# Peptidase S24-like: One Interface, Residue by Residue

The target was a Peptidase S24-like protein from Eubacteriales, and the sequence shown may be one domain of it.

Target sequence: MAKVVKQVKSELIFPIIKEILDTGKSTRITVTGLSMYPFLREHIDSVELSNTSFINIHRGDIVMILRDSNEYVMHRVYRKEIDCFYIVGDAQQWIEGPLRPDQLVAIIIAVWRENKRIECINIWWRLLSSVWLLLLPLRCFIIRTYPKIRKLI

Starting binder, a 65-residue minibinder: MEYESDEAFAAAMLEAVRNPKNFGLFDPDDDDDDVAIRHVARPDPETGELEPYLAFNGIPIIILN

Predicted starting complex, target first:
Amino acid sequence: MAKVVKQVKSELIFPIIKEILDTGKSTRITVTGLSMYPFLREHIDSVELSNTSFINIHRGDIVMILRDSNEYVMHRVYRKEIDCFYIVGDAQQWIEGPLRPDQLVAIIIAVWRENKRIECINIWWRLLSSVWLLLLPLRCFIIRTYPKIRKLI
Amino acid sequence: MEYESDEAFAAAMLEAVRNPKNFGLFDPDDDDDDVAIRHVARPDPETGELEPYLAFNGIPIIILN
């Protein structure tokens, strides 16, 4: 921490990360943003990114995509169809899509917490991921009621 | 070596990515070998344990949204 670090905007660094992935190498980055809480905690967890293809992604995978607005976003695959797919942030209540296959940038293959590597193919990780997607309607309910309760106080 | 701007830093890193000789394995000693792109160790502020971060020329990169 006391050493020099370089802070770089995502729109500058992620094209470089994409080129790293295109060489077949994986890379590890620190999680930023709150949209994947509680599975990915900002500035605490890190993730391993790997190259992928549209054919190889499935419901429950965490992927990085590029929006048409040039934003890089890391969210969970909700549903895949023949020529498009849909994603949702773990802390969000809305589903994003249809996304085109060319918007797919990377897949998360491992999460790092407290010096422990959790592979995303791990059975317990897959189970928790599936359960969290199943609970999506409850997230919408909780998020809708919390701001109204705060306004009454 | 300092870069004049974030864009200059990114351009230099992008050029380095295109040569496979510029890639290294994680090095907890944080150095200083001949490879430009590797993961370097940084202490977790809470536990003090070393965590690898993507780095260019030994400088860890923090990604801003």

Everything reported here, structures and effects on binding alike, was computed by a structure prediction model, not measured, and real binding may differ.

## Helix 1 and the loop after it

The first mutant carried F9L and Y53M. As a result of F9L and Y53M, predicted affinity decreased, so the starting design remained the running best. In that design, the binder's Phe9, on helix 1, lay against the target's Lys6 and Val8, while Tyr53, on strand 2, had no steady contact with the target. The model could not place the mutant reliably, so its new contacts are unknown. Leucine is also nonpolar, and the old contacts alone don't explain the drop.

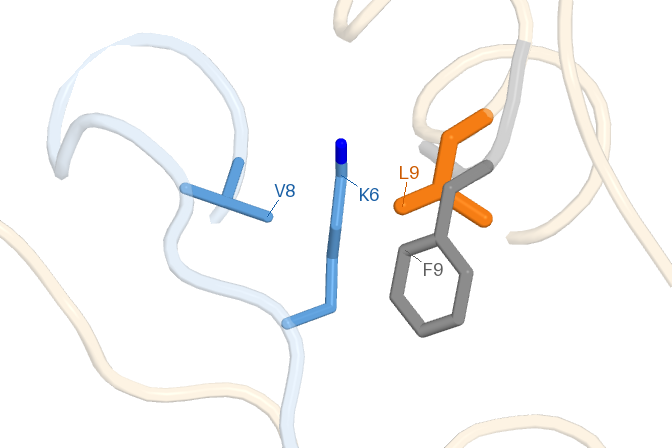
F9L on the binder, with the old side chain in gray, the new one in orange, and the target's Lys6 and Val8 in blue. Only one of the repeated predictions is pictured each time, with dashes for its possible hydrogen bonds; the text goes by what most predictions agree on, which may be fewer bonds.

The next mutant combined F9D, F23Y, H39W and I62E. Affinity after F9D, F23Y, H39W and I62E was predicted to stand below that of the running best, which was kept. Besides Phe9, this touched Phe23, in the loop after the helix, which packed on the target's Ile20 and Lys25. His39, on strand 1, hydrogen-bonded to Thr27 and to the backbone of Arg28. Ile62, on strand 3, sat against Val5 and Gln7. No dependable pose came back. A likely reason is that the two new acids brought charge up against nonpolar Val5 and Val8.

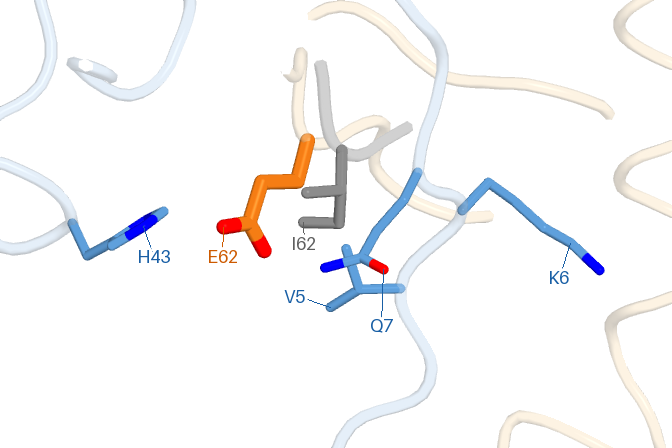
I62E on the binder, with the target's Val5, Lys6, Gln7 and His43.

Then came F23H and L54A. F23H and L54A together seemed to diminish predicted affinity, and the running best stood. Phe23 had covered the target's Ile20 and Lys25. Leu54, on strand 2, had only grazed Ile17, Thr27 and Arg28. The mutant's own contacts could not be read with confidence, but histidine is more polar than phenylalanine and probably suited Ile20 less well.

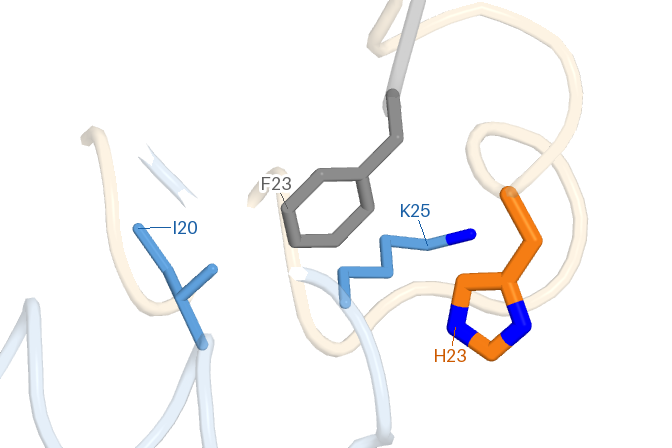
F23H on the binder, laid onto the earlier design's pose, with the target's Ile20 and Lys25.

The following mutant held four replacements: D6S, R18F, F23L and L54F. Predicted binding by the D6S, R18F, F23L and L54F variant trailed that of the running best by a wide margin, and nothing was carried forward. Asp6 and Arg18, both on helix 1, had formed salt bridges with the target's Lys6 and Glu19 respectively. The new pose was too uncertain to compare. Serine carries no charge to offer Lys6, which may account for part of the loss, though four changes came at once.

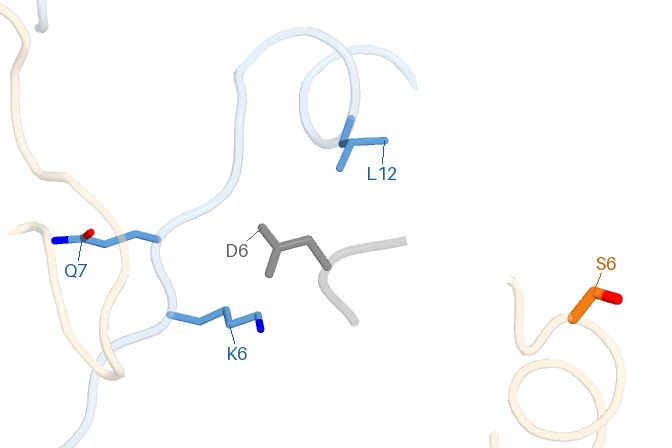
D6S on the binder, laid onto the earlier design's pose, with the target's Lys6, Gln7 and Leu12.

## The third strand and its neighbors

F9Y, Y53W and I59M were tried next. In comparison to the running best, the binder carrying F9Y, Y53W and I59M showed no real change in predicted affinity, and the running best was retained. Tyr9 kept the contacts of Phe9 with the target's Lys6 and Val8. Trp53 lightly touched Thr30. At position 59, on strand 3, isoleucine had packed on Val5 and Lys6, and methionine packed on Val4 and Lys6 instead. All three new side chains stayed large and mostly nonpolar, which fits the flat result.

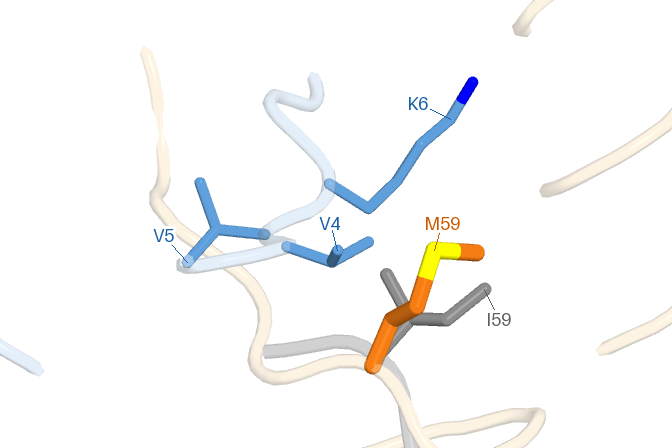
I59M on the binder, with the target's Val4, Val5 and Lys6.

Another mutant brought in R42M, I61R and I63V. As a result of R42M, I61R and I63V, affinity was predicted to decrease, leaving the running best in place. Arg42, on strand 1, had no steady partner. On strand 3, Ile61 had rested on the target's Val8 and Ile13, and Ile63 on Ser10, Ile13, Phe14 and Ile29. The mutant's arrangement was not resolved with confidence. The arginine at 61 probably mattered, since its charge is a poor match for Val8 and Ile13.

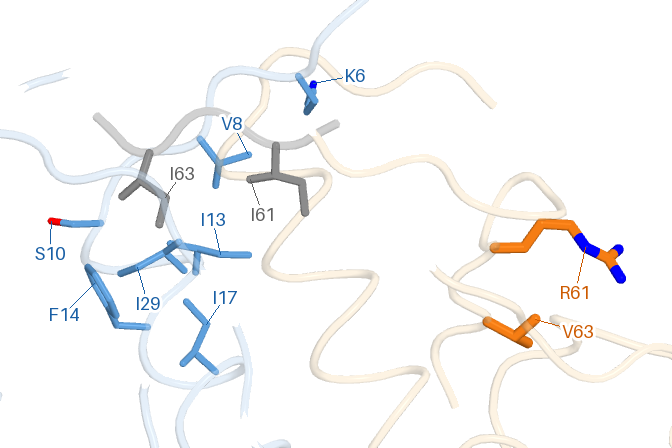
I63V and I61R on the binder, laid onto the earlier design's pose, with target residues including Val8, Ile13, Phe14 and Ile29.

E49Y and L64D followed. Affinity after E49Y and L64D stood, in the model, about level with that of the running best, so neither replacement was adopted. Glu49, on strand 2, had been idle, and Tyr49 packed on the target's Glu114. Leu64, on strand 3, had covered Gln7 and Val8. Asp64 gave up Val8 but hydrogen-bonded to Gln7, and the strand's backbone bonds with Val8 and Ser10 survived. That polar bond may have offset the lost nonpolar contact.

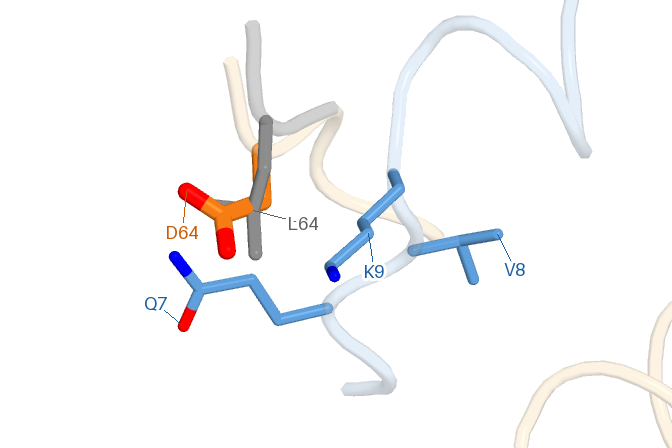
L64D on the binder, with the target's Gln7, Val8 and Lys9.

The next mutant joined F26L, D44N and I62F. F26L, D44N and I62F together seemed to enhance predicted affinity, and this mutant became the running best. Neither residue 26, in the loop, nor residue 44, on strand 1, had held a steady contact before. Now Leu26 packed on the target's Thr27 and Glu48, and the side chain of Asn44 hydrogen-bonded to the backbone of His43. Phe62 kept the contacts of Ile62 with Val5 and Gln7. Elsewhere, the binder's Glu46 and Thr47 reached His43 and Ile44, while the salt bridge from Arg18 to Glu19 disappeared. The added contacts plausibly outweighed that loss, but the credit can't be divided among the three.

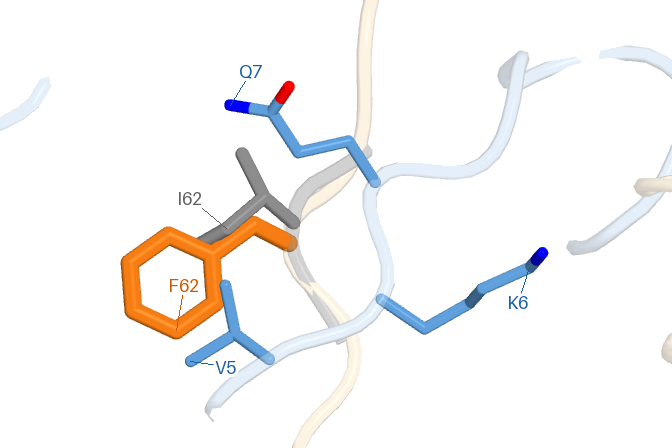
I62F on the binder, with the target's Val5, Lys6 and Gln7.

## Helix 1 again, with the strands beside it

E2V, L14M and V17M were then introduced. Predicted binding by the E2V, L14M and V17M variant trailed that of the running best by a large margin, and the replacements were dropped. Residue 2 touched nothing before or after. Met14, on helix 1, kept Leu14's contacts with the target's Ile16 and Glu19. Met17 kept Val17's contacts with Glu19 and Ile20 and added Ile16. The only loss elsewhere was the binder's Ile59 from Val5. These contacts do not explain so large a fall.

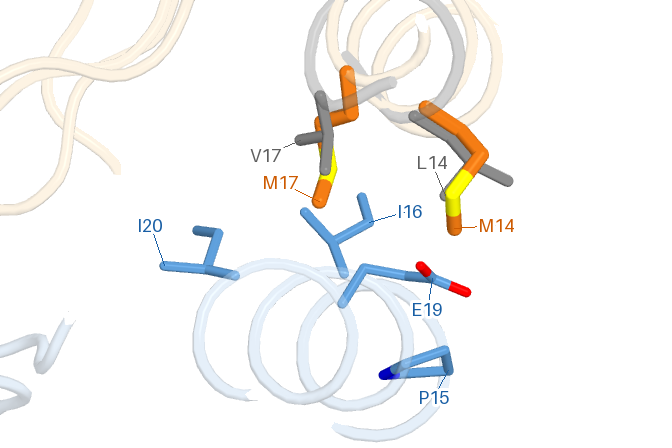
V17M and L14M on the binder, with the target's Pro15, Ile16, Glu19 and Ile20.

The mutant after that carried D6N, E46P, E51R and F62L. In comparison to the running best, the binder carrying D6N, E46P, E51R and F62L showed a predicted loss of affinity for the target, and the running best held its place. Asn6 replaced the salt bridge to the target's Lys6 with hydrogen bonds to Lys6 and to the backbone of Gln7. Pro46 lost His43. Residue 51, on strand 2, gained a backbone hydrogen bond to Thr30, and Leu62 kept every contact of Phe62. Arg18 recovered its salt bridge with Glu19, yet Glu7, Phe9 and Phe23 each lost a contact. Neutral asparagine gives up the charge attraction to Lys6, a possible cause among several.

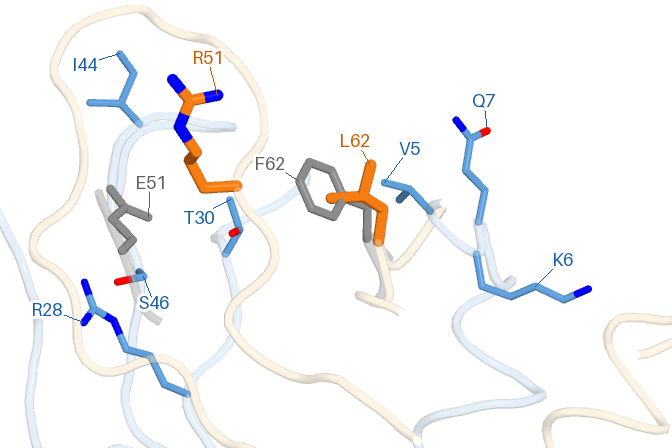
F62L and E51R on the binder, with target residues including Val5, Gln7, Arg28 and Thr30.

M13A and N65L came next. As a result of M13A and N65L, predicted affinity decreased sharply, and the running best was unchanged. Met13, on helix 1, had packed on the target's Ile13 and Ile16, and Asn65, at the chain's end, had hydrogen-bonded to Thr32. No trustworthy placement was available for the mutant. Alanine is much smaller than methionine and probably left the two isoleucines less covered.

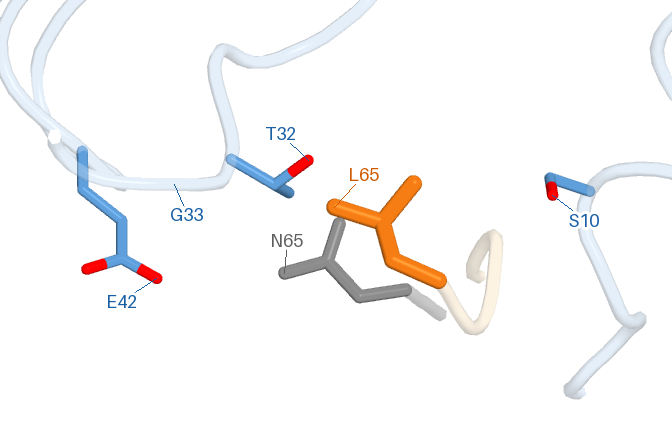
N65L on the binder, with the target's Ser10, Thr32, Gly33 and Glu42.

A further mutant held D6M, Y53I and L54Y. Affinity after D6M, Y53I and L54Y stood far below that of the running best by prediction, so none was kept. Asp6 had its salt bridge with the target's Lys6, Tyr53 brushed Thr30, and Leu54 packed on Ile20. The model was unsure where the altered binder sat. Methionine, like serine before it, has no charge with which to answer Lys6, and that is a reasonable suspect.

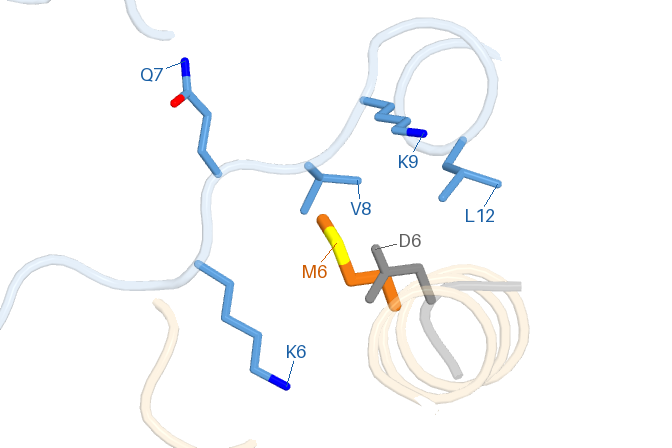
D6M on the binder, with target residues including Lys6, Gln7 and Leu12.

## Between the helix and the sheet

V17A and R42F were paired in the next mutant. V17A and R42F together seemed to enhance affinity in the prediction, and the pair entered the running best. Ala17 only skimmed the target's Ile16 and Glu19, where Val17 had packed on Glu19 and Ile20. Phe42, by contrast, packed on Val5, where Arg42 had made no steady contact. Nearby, the binder's Ala10 reached Leu12, Pro20 reached Thr23 and Phe23 reached Glu19, while Leu14 let go of Glu19. The nonpolar match of Phe42 with Val5 is a likely contributor, though neither replacement was tested alone.

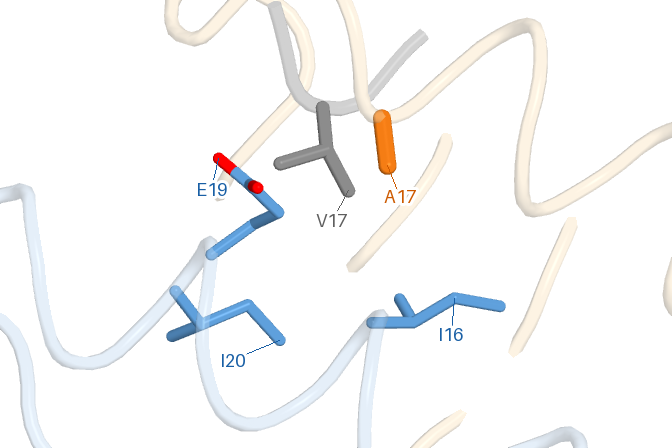
V17A on the binder, with the target's Ile16, Glu19 and Ile20.

Four replacements came together after that: F9L, F23L, A41R and P52L. Predicted binding by the F9L, F23L, A41R and P52L variant surpassed that of the running best, and it took over that role. Leu9 kept the target's Lys6 but lost Val8. Leu23 held Ile20 and Lys25 but gave up Glu19, Thr23 and a backbone hydrogen bond to Lys25. On the strands, Arg41 gained a hydrogen bond to Asn115. Leu52 packed on Arg28 and Ser46, with a new backbone hydrogen bond to Thr30. Leu14, Ala17 and Arg18 all packed on Glu19, while Met13 lost Ile13, and Asn44 and Glu46 lost His43. The new strand contacts may have outweighed the losses. F9L and F23L had each appeared in weaker mutants, so their own effects remain unclear.

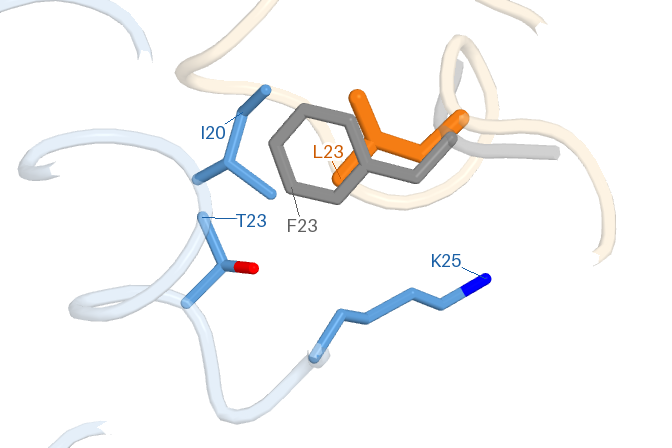
F23L, with the old binder laid onto the new pose, and the target's Ile20, Thr23 and Lys25.

The next mutant tested L14G, D27P, P28I and Y53F. In comparison to the running best, the binder carrying L14G, D27P, P28I and Y53F showed a large predicted loss of affinity for the target, and it was set aside. Gly14 barely met the target's Ile16 and Glu19, which Leu14 had covered. Pro27, in the loop, lost Trp112, and the faint touches of residues 28 and 53 vanished. Ala17 and Arg18 also left Glu19. Glycine has no side chain to lay against Ile16, which probably hurt.

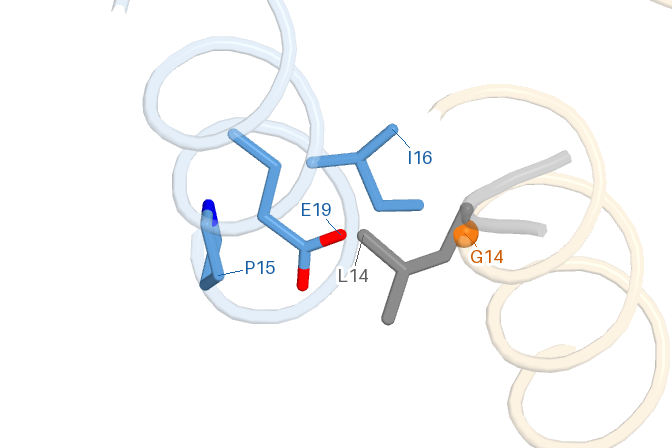
L14G on the binder, with the target's Pro15, Ile16 and Glu19.

## Around the target's Lys6

L9K and I59M were examined together. As a result of L9K and I59M, affinity was predicted to fall steeply, and the running best stayed as it was. Leu9 had packed on the target's Lys6, and Ile59 had just touched it. The mutant's pose was not reliable enough to read. Lysine at 9 would set positive charge near positive charge, a likely source of trouble, especially as I59M had earlier been part of a mutant that held level.

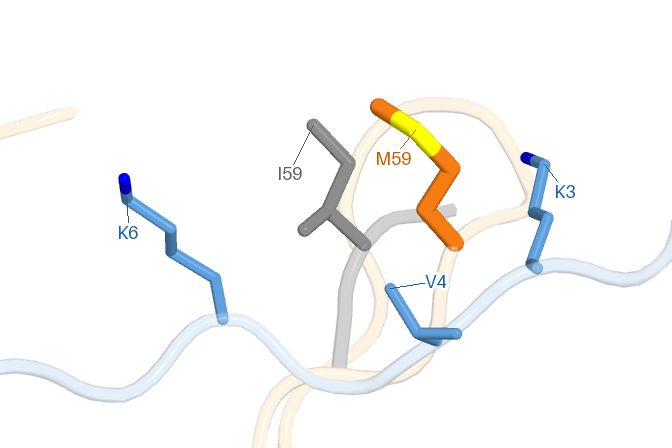
I59M on the binder, laid onto the earlier design's pose, with the target's Lys3, Val4 and Lys6.

One more mutant combined D6Y, H39Q, P60M and F62Y. Affinity after D6Y, H39Q, P60M and F62Y stood far below that of the running best in the model's estimate, and the replacements were rejected. They touched Asp6 and its salt bridge with the target's Lys6, His39 and its bonds to Thr27 and Arg28, Pro60 on Val5, and Phe62 on Val5 and Gln7. No clear pose emerged. Tyrosine at 6 removes the negative charge facing Lys6, which may explain part of the drop.

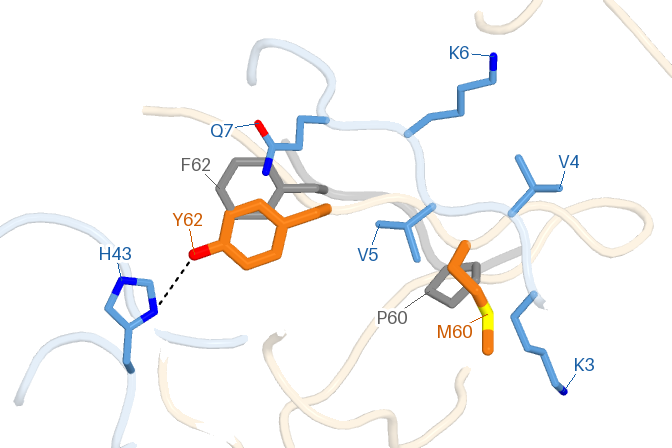
F62Y and P60M on the binder, with target residues including Val5, Lys6, Gln7 and His43.

The overall best was therefore the mutant that brought in F9L, F23L, A41R and P52L on top of the earlier gains. It was predicted to bind far better than the starting design.

Final binder: MEYESDEALAAAMLEAARNPKNLGLLDPDDDDDDVAIRHVRFPNPETGELELYLAFNGIPIFILN

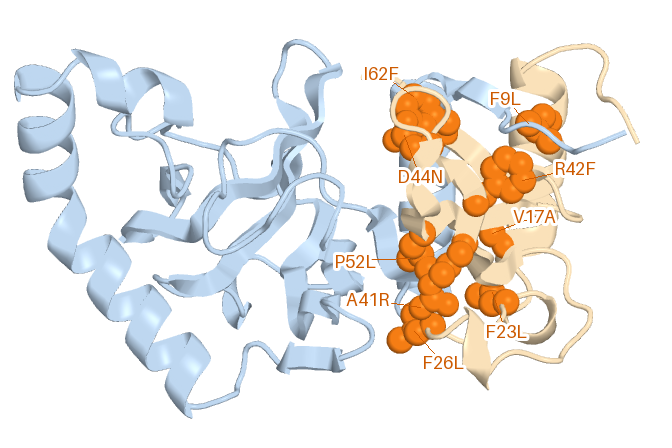
The whole final complex, with the target in pale blue, the binder in pale orange, and the side chains that differ from the start as orange spheres.

## What this target wants from a binder

The predictions favor an acid at position 6, facing the target's Lys6. Serine, asparagine, methionine and tyrosine there all appeared in weaker mutants, though never alone. Position 9, beside the same lysine, seems to want an uncharged, mostly nonpolar side chain: aspartate and lysine both came with losses, while leucine gave mixed results.

Further along the helix, Met13 and Leu14 cover the target's isoleucines, and the predictions favor keeping both. Position 17 accepted a small alanine. In the loop, leucine at 23 and 26 belongs to the best design, but position 23 gave mixed results.

Strand 3 carries much of the interface, through backbone hydrogen bonds with Lys6, Val8 and Ser10 and nonpolar side chains at 61, 62 and 63. Phenylalanine suits position 62, and a charge at 61 or 62 is best avoided. Position 64 is more forgiving, since aspartate held level there. On the other strands, His39 is worth keeping, and Arg41, Phe42 and Leu52 each added contacts, although they arrived in groups and their separate worth is unproven.